Antibody Fv design against a CBS domain-containing protein

The binder, an antibody Fv, covered an exposed strand of the target, the helices and hydrophobic side chains beside it, and a loop rich in aspartate. The target was a CBS domain-containing protein from Methylococcales. All structures and binding outcomes here were predictions, with no measured affinities behind them.

Target sequence: MLTKIKVSDYMSTTLVTFTESTNIFEAIKTMVKARITSAPVLNETGQIVGIFSERDCMNIAIDATYNQVMGGSVGEYMSSKVVSIKAESSILEVANRFNSSNIRSFPVYDDDGFVGMISRTDVLRAIAAF

Starting design: VH: QVQLVQSGAEVKKPGASVKVSCKASGYTGILNYFHWVRQAPGQGLEWMGTISLNSGRTNYAQKFQGRVSMTRDTSTSTVYMELSSLRYEDTAVYYCARPYVEELPGGTYIYIGLTMYWGQGTLVTVSS VL: QSVLTQPASVSGSPGQSITISCTGTSSDFRGYRYVSWYQQHPGKAPKLMIYEVSKRASGVSSRFSGSKSGNTASLTISGLQAEDEADYYCFSLATYKTMVFGGGTKLTVL

The two are predicted to dock like this:
């Protein structure tokens, strides 16, 4: 049953994170090399303050074409609205969250804080293995 | 880069207890939990349990339930493993391990929660 | 608490390919990506070779590859070399905060 499969069973615990001051071109390079669609942005105390995404990378590429962006920080381009999922949530619950939004990945947390990332592809893997 | 430094080797008698420490130094970040793993001479690796440095929550392997106690000191970034009612077969090297974190230039961090920094190991010998 | 099943030993000649199997229950492999392989030379701490089933750790030769099918994970070493002689352990997080190890496989290079 999808209701018995946990987000933590399929989430990634190999994580890339940025800070608000991370250079945008280094962040893009890292995301391309790591083949990830989004990464959490952390403050100095380890709290998630934003998400830097594939869409942000596209916006930067557009800006670079028209405005010759020479520098810039992840904090300037990131989404500051963070929607996350509990590690103990079911795959069905997260499937519903994906279905009702344009979000492609959610940060996953438990009582100890941020522990992983869950993507639409991870949910599809769970469904395919069911 | 995180380094894990464990306390020194110990010799104990059967029935005694041993307490091994593991101090983390450097950036700790997220995924701040530690495993204890032991290896008896000529044997494989055996997981004993996990402790969160942040919350102090523990999860013990069933084999060690009742004999193992894991604690932490957040002010020194140190975790402890205490094994009681020692037997001859508890002679082993005891390792602490935690999820890997790598700091890249420009404030990028890579966490690999399935792989570990390992402490240098602590030999505990149980003999009469 | 289960132990993943590995062969006790495998051997090969320089230049050959060898594969080490690691079998558990569906409970042992509950996390889809939670398979790693460690190499251990005598007297040293384990060294990560493969994580997330098939990803090579930094600095690990492309001769090392990993895969998983059902409840069996596999480590393949191609172009076998003398320095590959070591103990190899598979490892799984049965949950994202618990570990289960294989019993280890001694690789001998003849």
């Amino acid at each position: 049953m999808l209701t018995k499969i946990k987000v933590s069973d399929y989430m990634s615990t190999t994580l890339v994170t940025f800070t608000e001051s991370t250079n945008i071109f280094e962040a893009i390079k890292t995301m391309v090399k790591a083949r990830i669609t989004s990464a959490p942005v952390l403050n100095e105390t380890g709290q998630i303050v934003g998400i830097f995404s594939e869409r942000d990378c596209m916006n930067i590429a557009i800006d670079a074409t028209y405005n010759q962006v020479m520098g810039g920080s992840v904090g300037e381009y990131m989404s500051s609205k963070v929607v996350s999922i509990k590690a103990e949530s079911s795959i069905l619950e997260v499937a519903n969250r994906f279905n009702s939004s344009n979000i492609r990945s959610f940060p996953v947390y438990d009582d100890d804080g941020f522990v992983g990332m869950i993507s639409r592809t991870d949910v599809l893997r769970a469904i395919a293995a069911f | 880069q995180v380094q894990l430094v464990q306390s020194g080797a110990e010799v104990k008698k059967p029935g005694a207890s041993v307490k091994v420490s593991c101090k983390a130094s450097g950036y700790t970040g997220i995924l701040n939990y530690f495993h204890w793993v032991r290896q008896a001479p000529g044997q494989g690796l055996e997981w004993m349990g996990t402790i969160s440095l942040n919350s102090g929550r523990t999860n013990y392997a069933q084999k060690f339930q009742g004999r193992v106690s894991m604690t932490r000191d957040t002010s020194t970034s140190t975790v402890y493993m205490e094994l009681s009612s020692l037997r001859y077969e508890d002679t082993a090297v005891y390792y602490c391990a935690r999820p890997y974190v790598e700091e890249l230039p420009g404030g990028t961090y890579i966490y690999i929660g399935l792989t570990m920094y390992w402490g240098q190991g602590t030999l505990v010998t149980v003999s009469s | 608490q289960s132990v993943l099943t590995q062969p006790a030993s495998v051997s090969g000649s320089p230049g050959q390919s060898i594969t080490i199997s690691c079998t558990g229950t569906s409970s042992d492999f509950r996390g889809y990506r939670y398979v790693s392989w460690y190499q251990q030379h005598p007297g040293k701490a384990p060294k990560l070779m493969i994580y997330e089933v098939s990803k090579r750790a930094s600095g690990v030769s492309s001769r090392f590859s990993g895969s998983k099918s059902g409840n069996t994970a596999s480590l393949t070493i191609s172009g076998l070399q003398a320095e590959d002689e070591a103990d190899y352990y598979c490892f799984s997080l049965a949950t994202y905060k618990t570990m289960v190890f294989g019993g280890g496989t001694k690789l001998t290079v003849l």

Numbering ran sequentially along each chain, and binder residues are marked VH or VL. At the start, CDR-H3 lay along the target strand, pairing the backbones of VH Y109, Y111 and G113 with target T17, L15 and T13. CDR-H1 met target L42, F114 and V115, while CDR-H2 and CDR-L3 engaged the target's acidic loop, D110 to D112. CDR-L1 sat near target S8 to S12. Each trial was built on the incumbent, the best design up to that point.

Trial 1. VL Y96->W left predicted affinity about level, and the starting design remained the incumbent. In CDR-L3, tryptophan kept the tyrosine's hydrogen bond to target D110 and its packing against S8, M11 and V115, while trading packing with A87 and D110 for T13. Both side chains offer an aromatic face and a hydrogen bond donor, which probably made the swap tolerable.

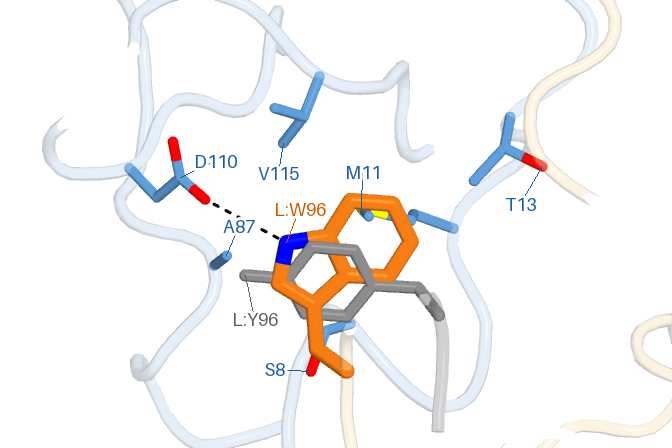
VL Y96->W, with the old side chain in gray, the new one in orange, and target residues including S8, M11, D110 and V115 in blue. Dashes in these pictures mark polar contacts in a single prediction; only those that persist from model to model count as bonds in the text.

Trial 2. VL G31->N + VL V53->A came out ahead in the prediction and became the incumbent. The CDR-L1 glycine had only grazed target D9, whereas asparagine hydrogen-bonded to the backbone of target S8, D9 and M11 and rested against D9 and Y10. VL position 53, in CDR-L2, made no lasting target contact with either residue. An amide satisfying exposed backbone groups seemed the likelier source of the gain, though the edits were not tested apart.

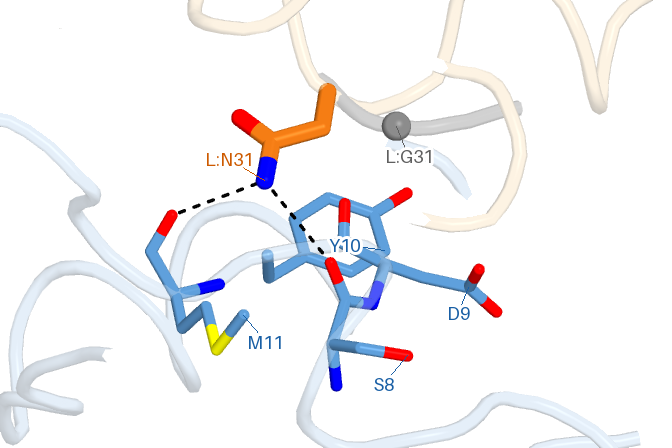
VL G31->N beside target S8, D9, Y10 and M11.

Trial 3. VH G107->Y + VL K97->Y was a far poorer predicted binder and was dropped. The variant could not be placed reliably on the target, so only the old contacts offered clues. The CDR-H3 glycine had lain close to target T17 to T19 and T22, where a ring may not have fitted. The CDR-L3 lysine had formed salt bridges with target D110 and D112, which neutral tyrosine could not replace. Either edit could have been responsible.

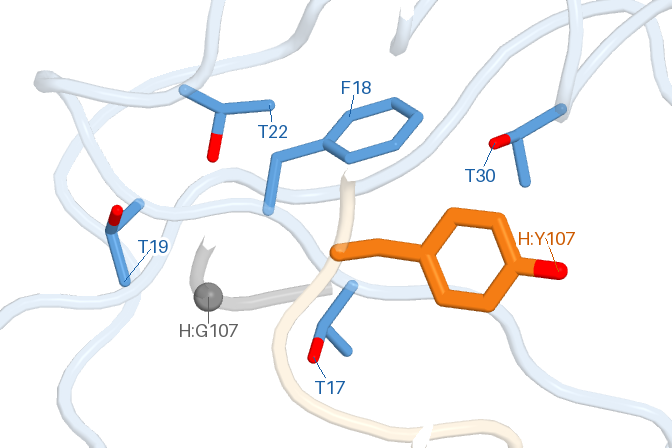
VH G107->Y, laid onto the earlier design's pose, near target T17, F18, T19 and T22.

Trial 4. With VH T108->I + VL R33->E, predicted affinity was higher, and both edits were carried forward. In CDR-H3, threonine had met only target F18, but the larger, nonpolar isoleucine also reached T22, E26 and T30. In CDR-L1, glutamate gave up the arginine's salt bridge to target D122 and its bonds to the Y10 and M11 backbone, and hydrogen-bonded to S12. That swap also removed a positive charge from beside target R125. Broader packing, less repulsion or both could have explained the gain.

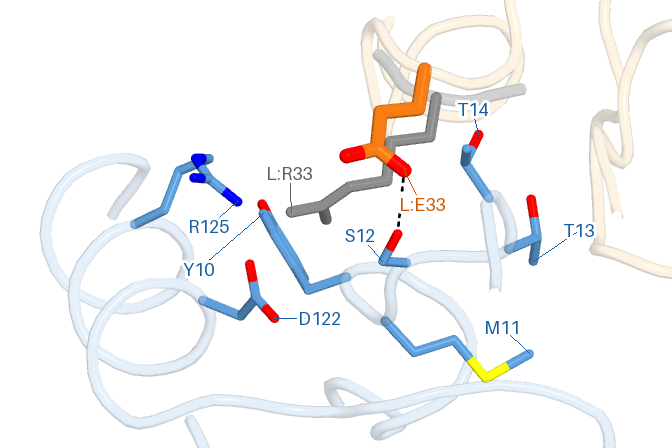
VL R33->E with target residues including S12, D122 and R125.

Trial 5. VL Y34->N made little difference to the prediction, so the incumbent stood. The CDR-L1 tyrosine had hydrogen-bonded to the backbone of target S8 and M11, and the shorter asparagine held no steady contact. Elsewhere, VH S52 came against target D112. The tyrosine's bonds were apparently either dispensable or offset.

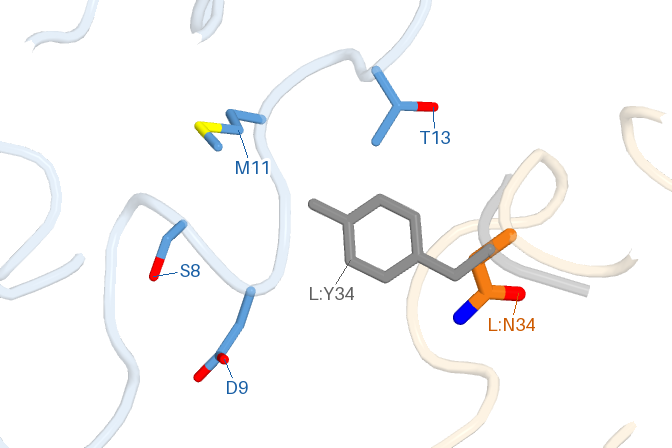
VL Y34->N near target S8, D9, M11 and T13.

Trial 6. VH Y109->R + VH Y111->F + VH G113->N gave a better predicted binder, which took over as the incumbent. Within CDR-H3, VH R109 kept the backbone pairing with target T17. VH F111 kept both the pairing with target L15 and the packing against L15 and T17, suggesting that the tyrosine hydroxyl was unnecessary. VH N113 exchanged a backbone bond to target T13 for packing against it, and VH G107 lost its backbone bond to target T19. These contacts did not explain the gain, and no single edit could be credited.

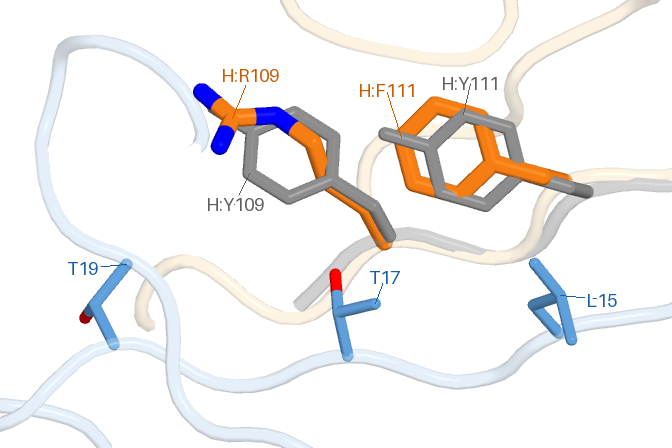
VH Y109->R and VH Y111->F alongside target L15, T17 and T19.

Trial 7. VH Y33->K came out behind in the prediction and was not kept. The CDR-H1 tyrosine had leaned on target D112 and V115. Lysine lost V115 and formed salt bridges with target D110 and D112, but VL K97 lost its own bridges to those residues, and VH S52 lost a hydrogen bond to D112. The new charge seemed to displace an existing partner of the acidic loop, at the cost of aromatic packing.

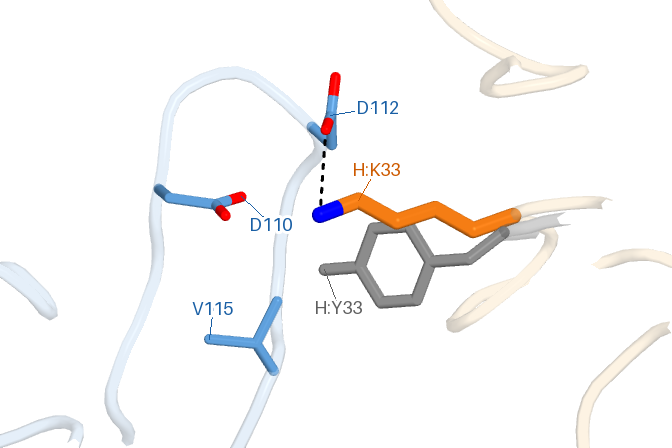
VH Y33->K with target D110, D112 and V115.

Trial 8. VL Y34->N, tried on the newer incumbent, again came out about even in the prediction and was not adopted. The bonds to the backbone of target S8 and M11 disappeared as before, this time with nothing gained elsewhere. That strengthened the inference that they contributed little.

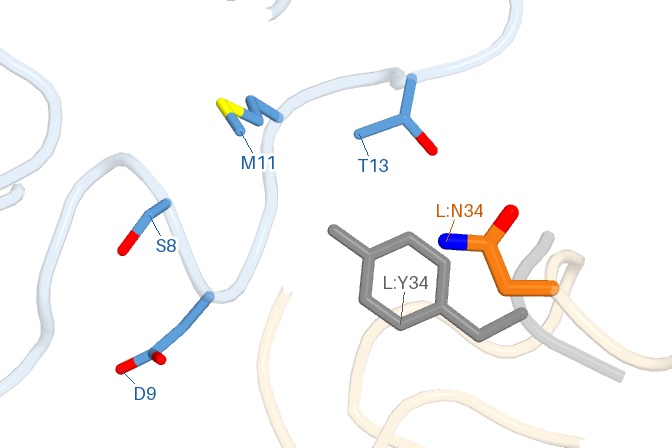
VL Y34->N shown with target S8, D9, M11 and T13.

Trial 9. For VH I108->H + VH R109->Q + VL Y96->N, predicted affinity was far lower, and the incumbent was retained. No dependable model of the complex emerged. Histidine put a polar ring where isoleucine had fitted against target F18, T22, E26 and T30, and asparagine removed the aromatic ring that had covered target S8, M11 and V115. VH R109 had bonded to target T17 through its backbone, which glutamine could in principle also do. Lost packing was therefore a plausible cause, although no edit was isolated.

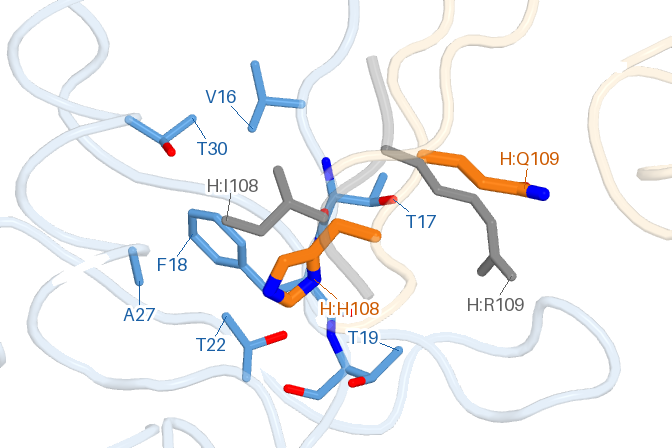
VH I108->H and VH R109->Q, laid onto the earlier design's pose, near target T17, F18, T22 and T30.

Trial 10. VH G29->D + VH R109->P fell far behind in the prediction and was discarded. The CDR-H1 glycine had merely brushed target T45, while aspartate paired its backbone with target G46 and F114 and lay against Q47 and I48. In CDR-H3, proline still bonded to target T17, but VH G106 lost its bond to target T22 and VH F111 its packing against target L15. Proline restricts the backbone and lacks an amide hydrogen, so it may have strained the loop. Replacing the flexible glycine may also have carried a cost, and the contacts alone did not account for so large a drop.

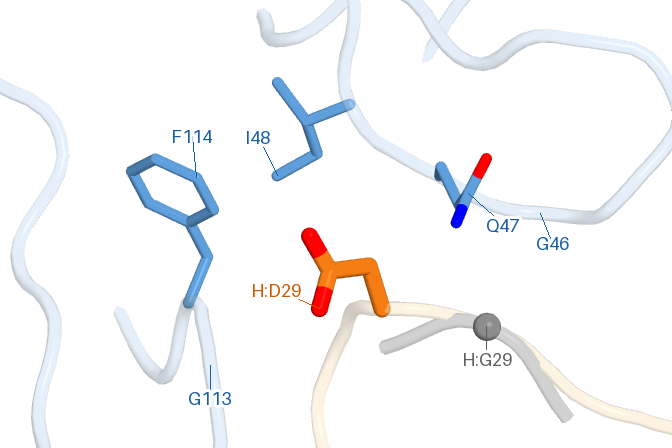
VH G29->D, with the old binder laid onto the new pose, beside target G46, Q47, I48 and F114.

Trial 11. VH M116->G was a better predicted binder and became the incumbent. Neither residue at this CDR-H3 position was in steady contact with the target. Elsewhere, VH I30 shifted from target G46 to L15, VH S52 settled against target D112, and the backbone of VH R109 gained a further bond to target T17. Packing was lost between VH L31 and target V115, and between VH F111 and target L15. The benefit was presumably indirect, perhaps because glycine at the loop's base let it settle differently.

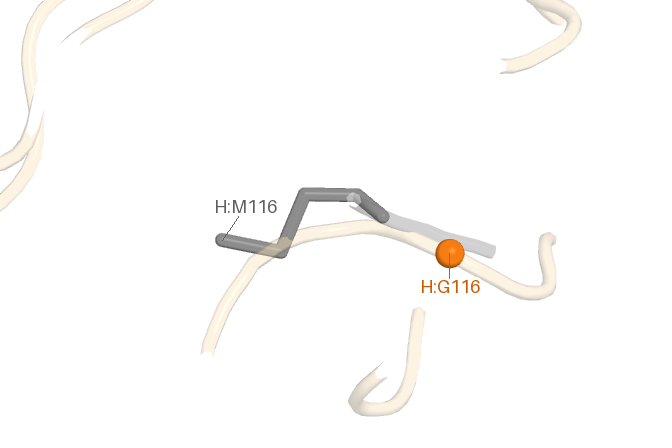
VH M116->G, with no target residue near enough to be drawn.

Trial 12. VH R57->K + VL E33->R + VL Y34->D left predicted affinity essentially unchanged, and the incumbent stayed. In CDR-H2, lysine preserved the salt bridge to target D111. VL E33 by then had no lasting contact, and the restored arginine regained target S12 and the D122 salt bridge, along with its closeness to positively charged R125. VL D34 only skimmed target T13, where tyrosine had rested. Unless the edits cancelled out, the charge at VL position 33 mattered little, hinting that VH I108 had contributed more in trial 4.

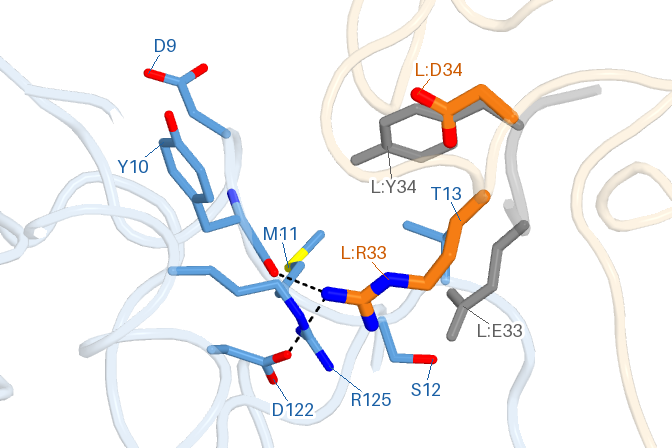
VL E33->R and VL Y34->D with target residues including S12, T13, D122 and R125.

Trial 13. VH R109->S + VL L93->M produced a poorer predicted binder, and neither edit was kept. Serine held the backbone pairing with target T17 but lost the additional bond to it, and neighbouring VH I110 came away from target V16. In CDR-L3, leucine's faint contact with target T13 vanished with methionine. A looser fit along the strand was one reading, though an effect of the methionine could not be excluded.

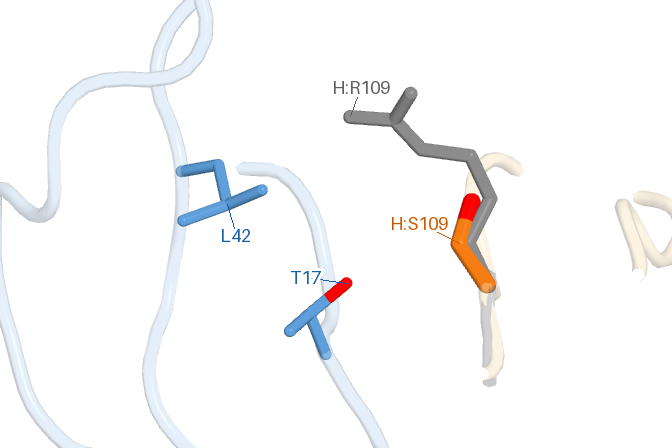
VH R109->S near target T17 and L42.

Trial 14. VH I30->V + VH Y33->R + VH S52->R came out far behind in the prediction and was rejected. The smaller valine kept target F114 but lost L15 and L42, and VH R33 gave up the tyrosine's contact with target D112, scarcely reaching V115. In CDR-H2, VH R52 formed salt bridges with target D110 and D112, while VL K97 lost its bridge to D110. CDR-H3 also shed a bond to target T17 and packing against T14. As in trial 7, added positive charge appeared to compete for the acidic loop while packing suffered, but each edit's share was unknown.

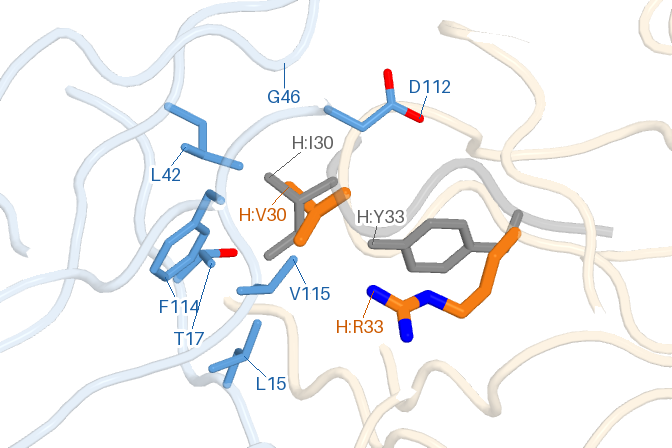
VH I30->V and VH Y33->R with target residues including L15, L42, D112, F114 and V115.

The incumbent from trial 11 was the best design overall, a far better predicted binder than the start, with a confidently modelled interface. It carried VH T108->I + VH Y109->R + VH Y111->F + VH G113->N + VH M116->G + VL G31->N + VL R33->E + VL V53->A.

Final design: VH: QVQLVQSGAEVKKPGASVKVSCKASGYTGILNYFHWVRQAPGQGLEWMGTISLNSGRTNYAQKFQGRVSMTRDTSTSTVYMELSSLRYEDTAVYYCARPYVEELPGGIRIFINLTGYWGQGTLVTVSS VL: QSVLTQPASVSGSPGQSITISCTGTSSDFRNYEYVSWYQQHPGKAPKLMIYEASKRASGVSSRFSGSKSGNTASLTISGLQAEDEADYYCFSLATYKTMVFGGGTKLTVL

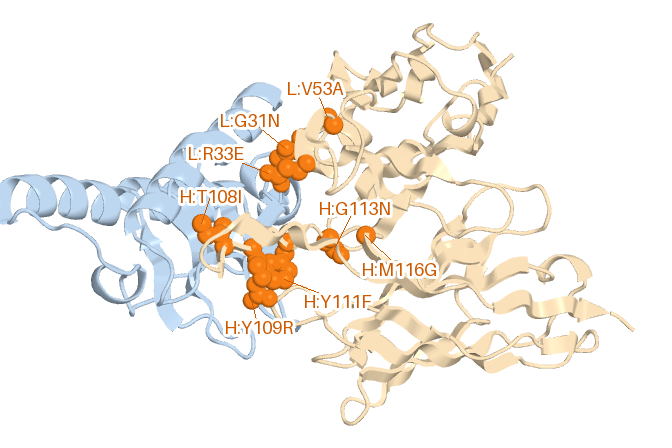
The whole final complex, with the target in pale blue, the binder in pale orange and the side chains that differ from the start as orange spheres.

The predictions favored a CDR-H3 paired with the target strand, through the backbones of VH R109 and F111 at target T17 and L15. Nonpolar side chains lined that pairing: VH I108 by target F18 and the adjoining helix, VH I110 on V16, VH F111 on T17 and L42, and VH I112 on T14. Glycine was preferred to methionine at VH position 116, away from the interface. VH I30 covered the hydrophobic patch of target L15, L42 and F114, and VL position 96 suited an aromatic residue able to hydrogen-bond to target D110. The acidic loop was served by positive charges at VH position 57 and VL position 97, with VH Y33 alongside. CDR-L1 looked more permissive, especially at VL position 34, and the early contacts of VL N31 did not persist in the final model.

The predictions disfavored crowding more positive charge around target D110 and D112. On the evidence of combined edits only, they also argued against bulk at VH position 107, proline or serine at VH position 109, removing the charge of VL K97, and smaller or more polar replacements for VH I30, VH I108 and VL Y96.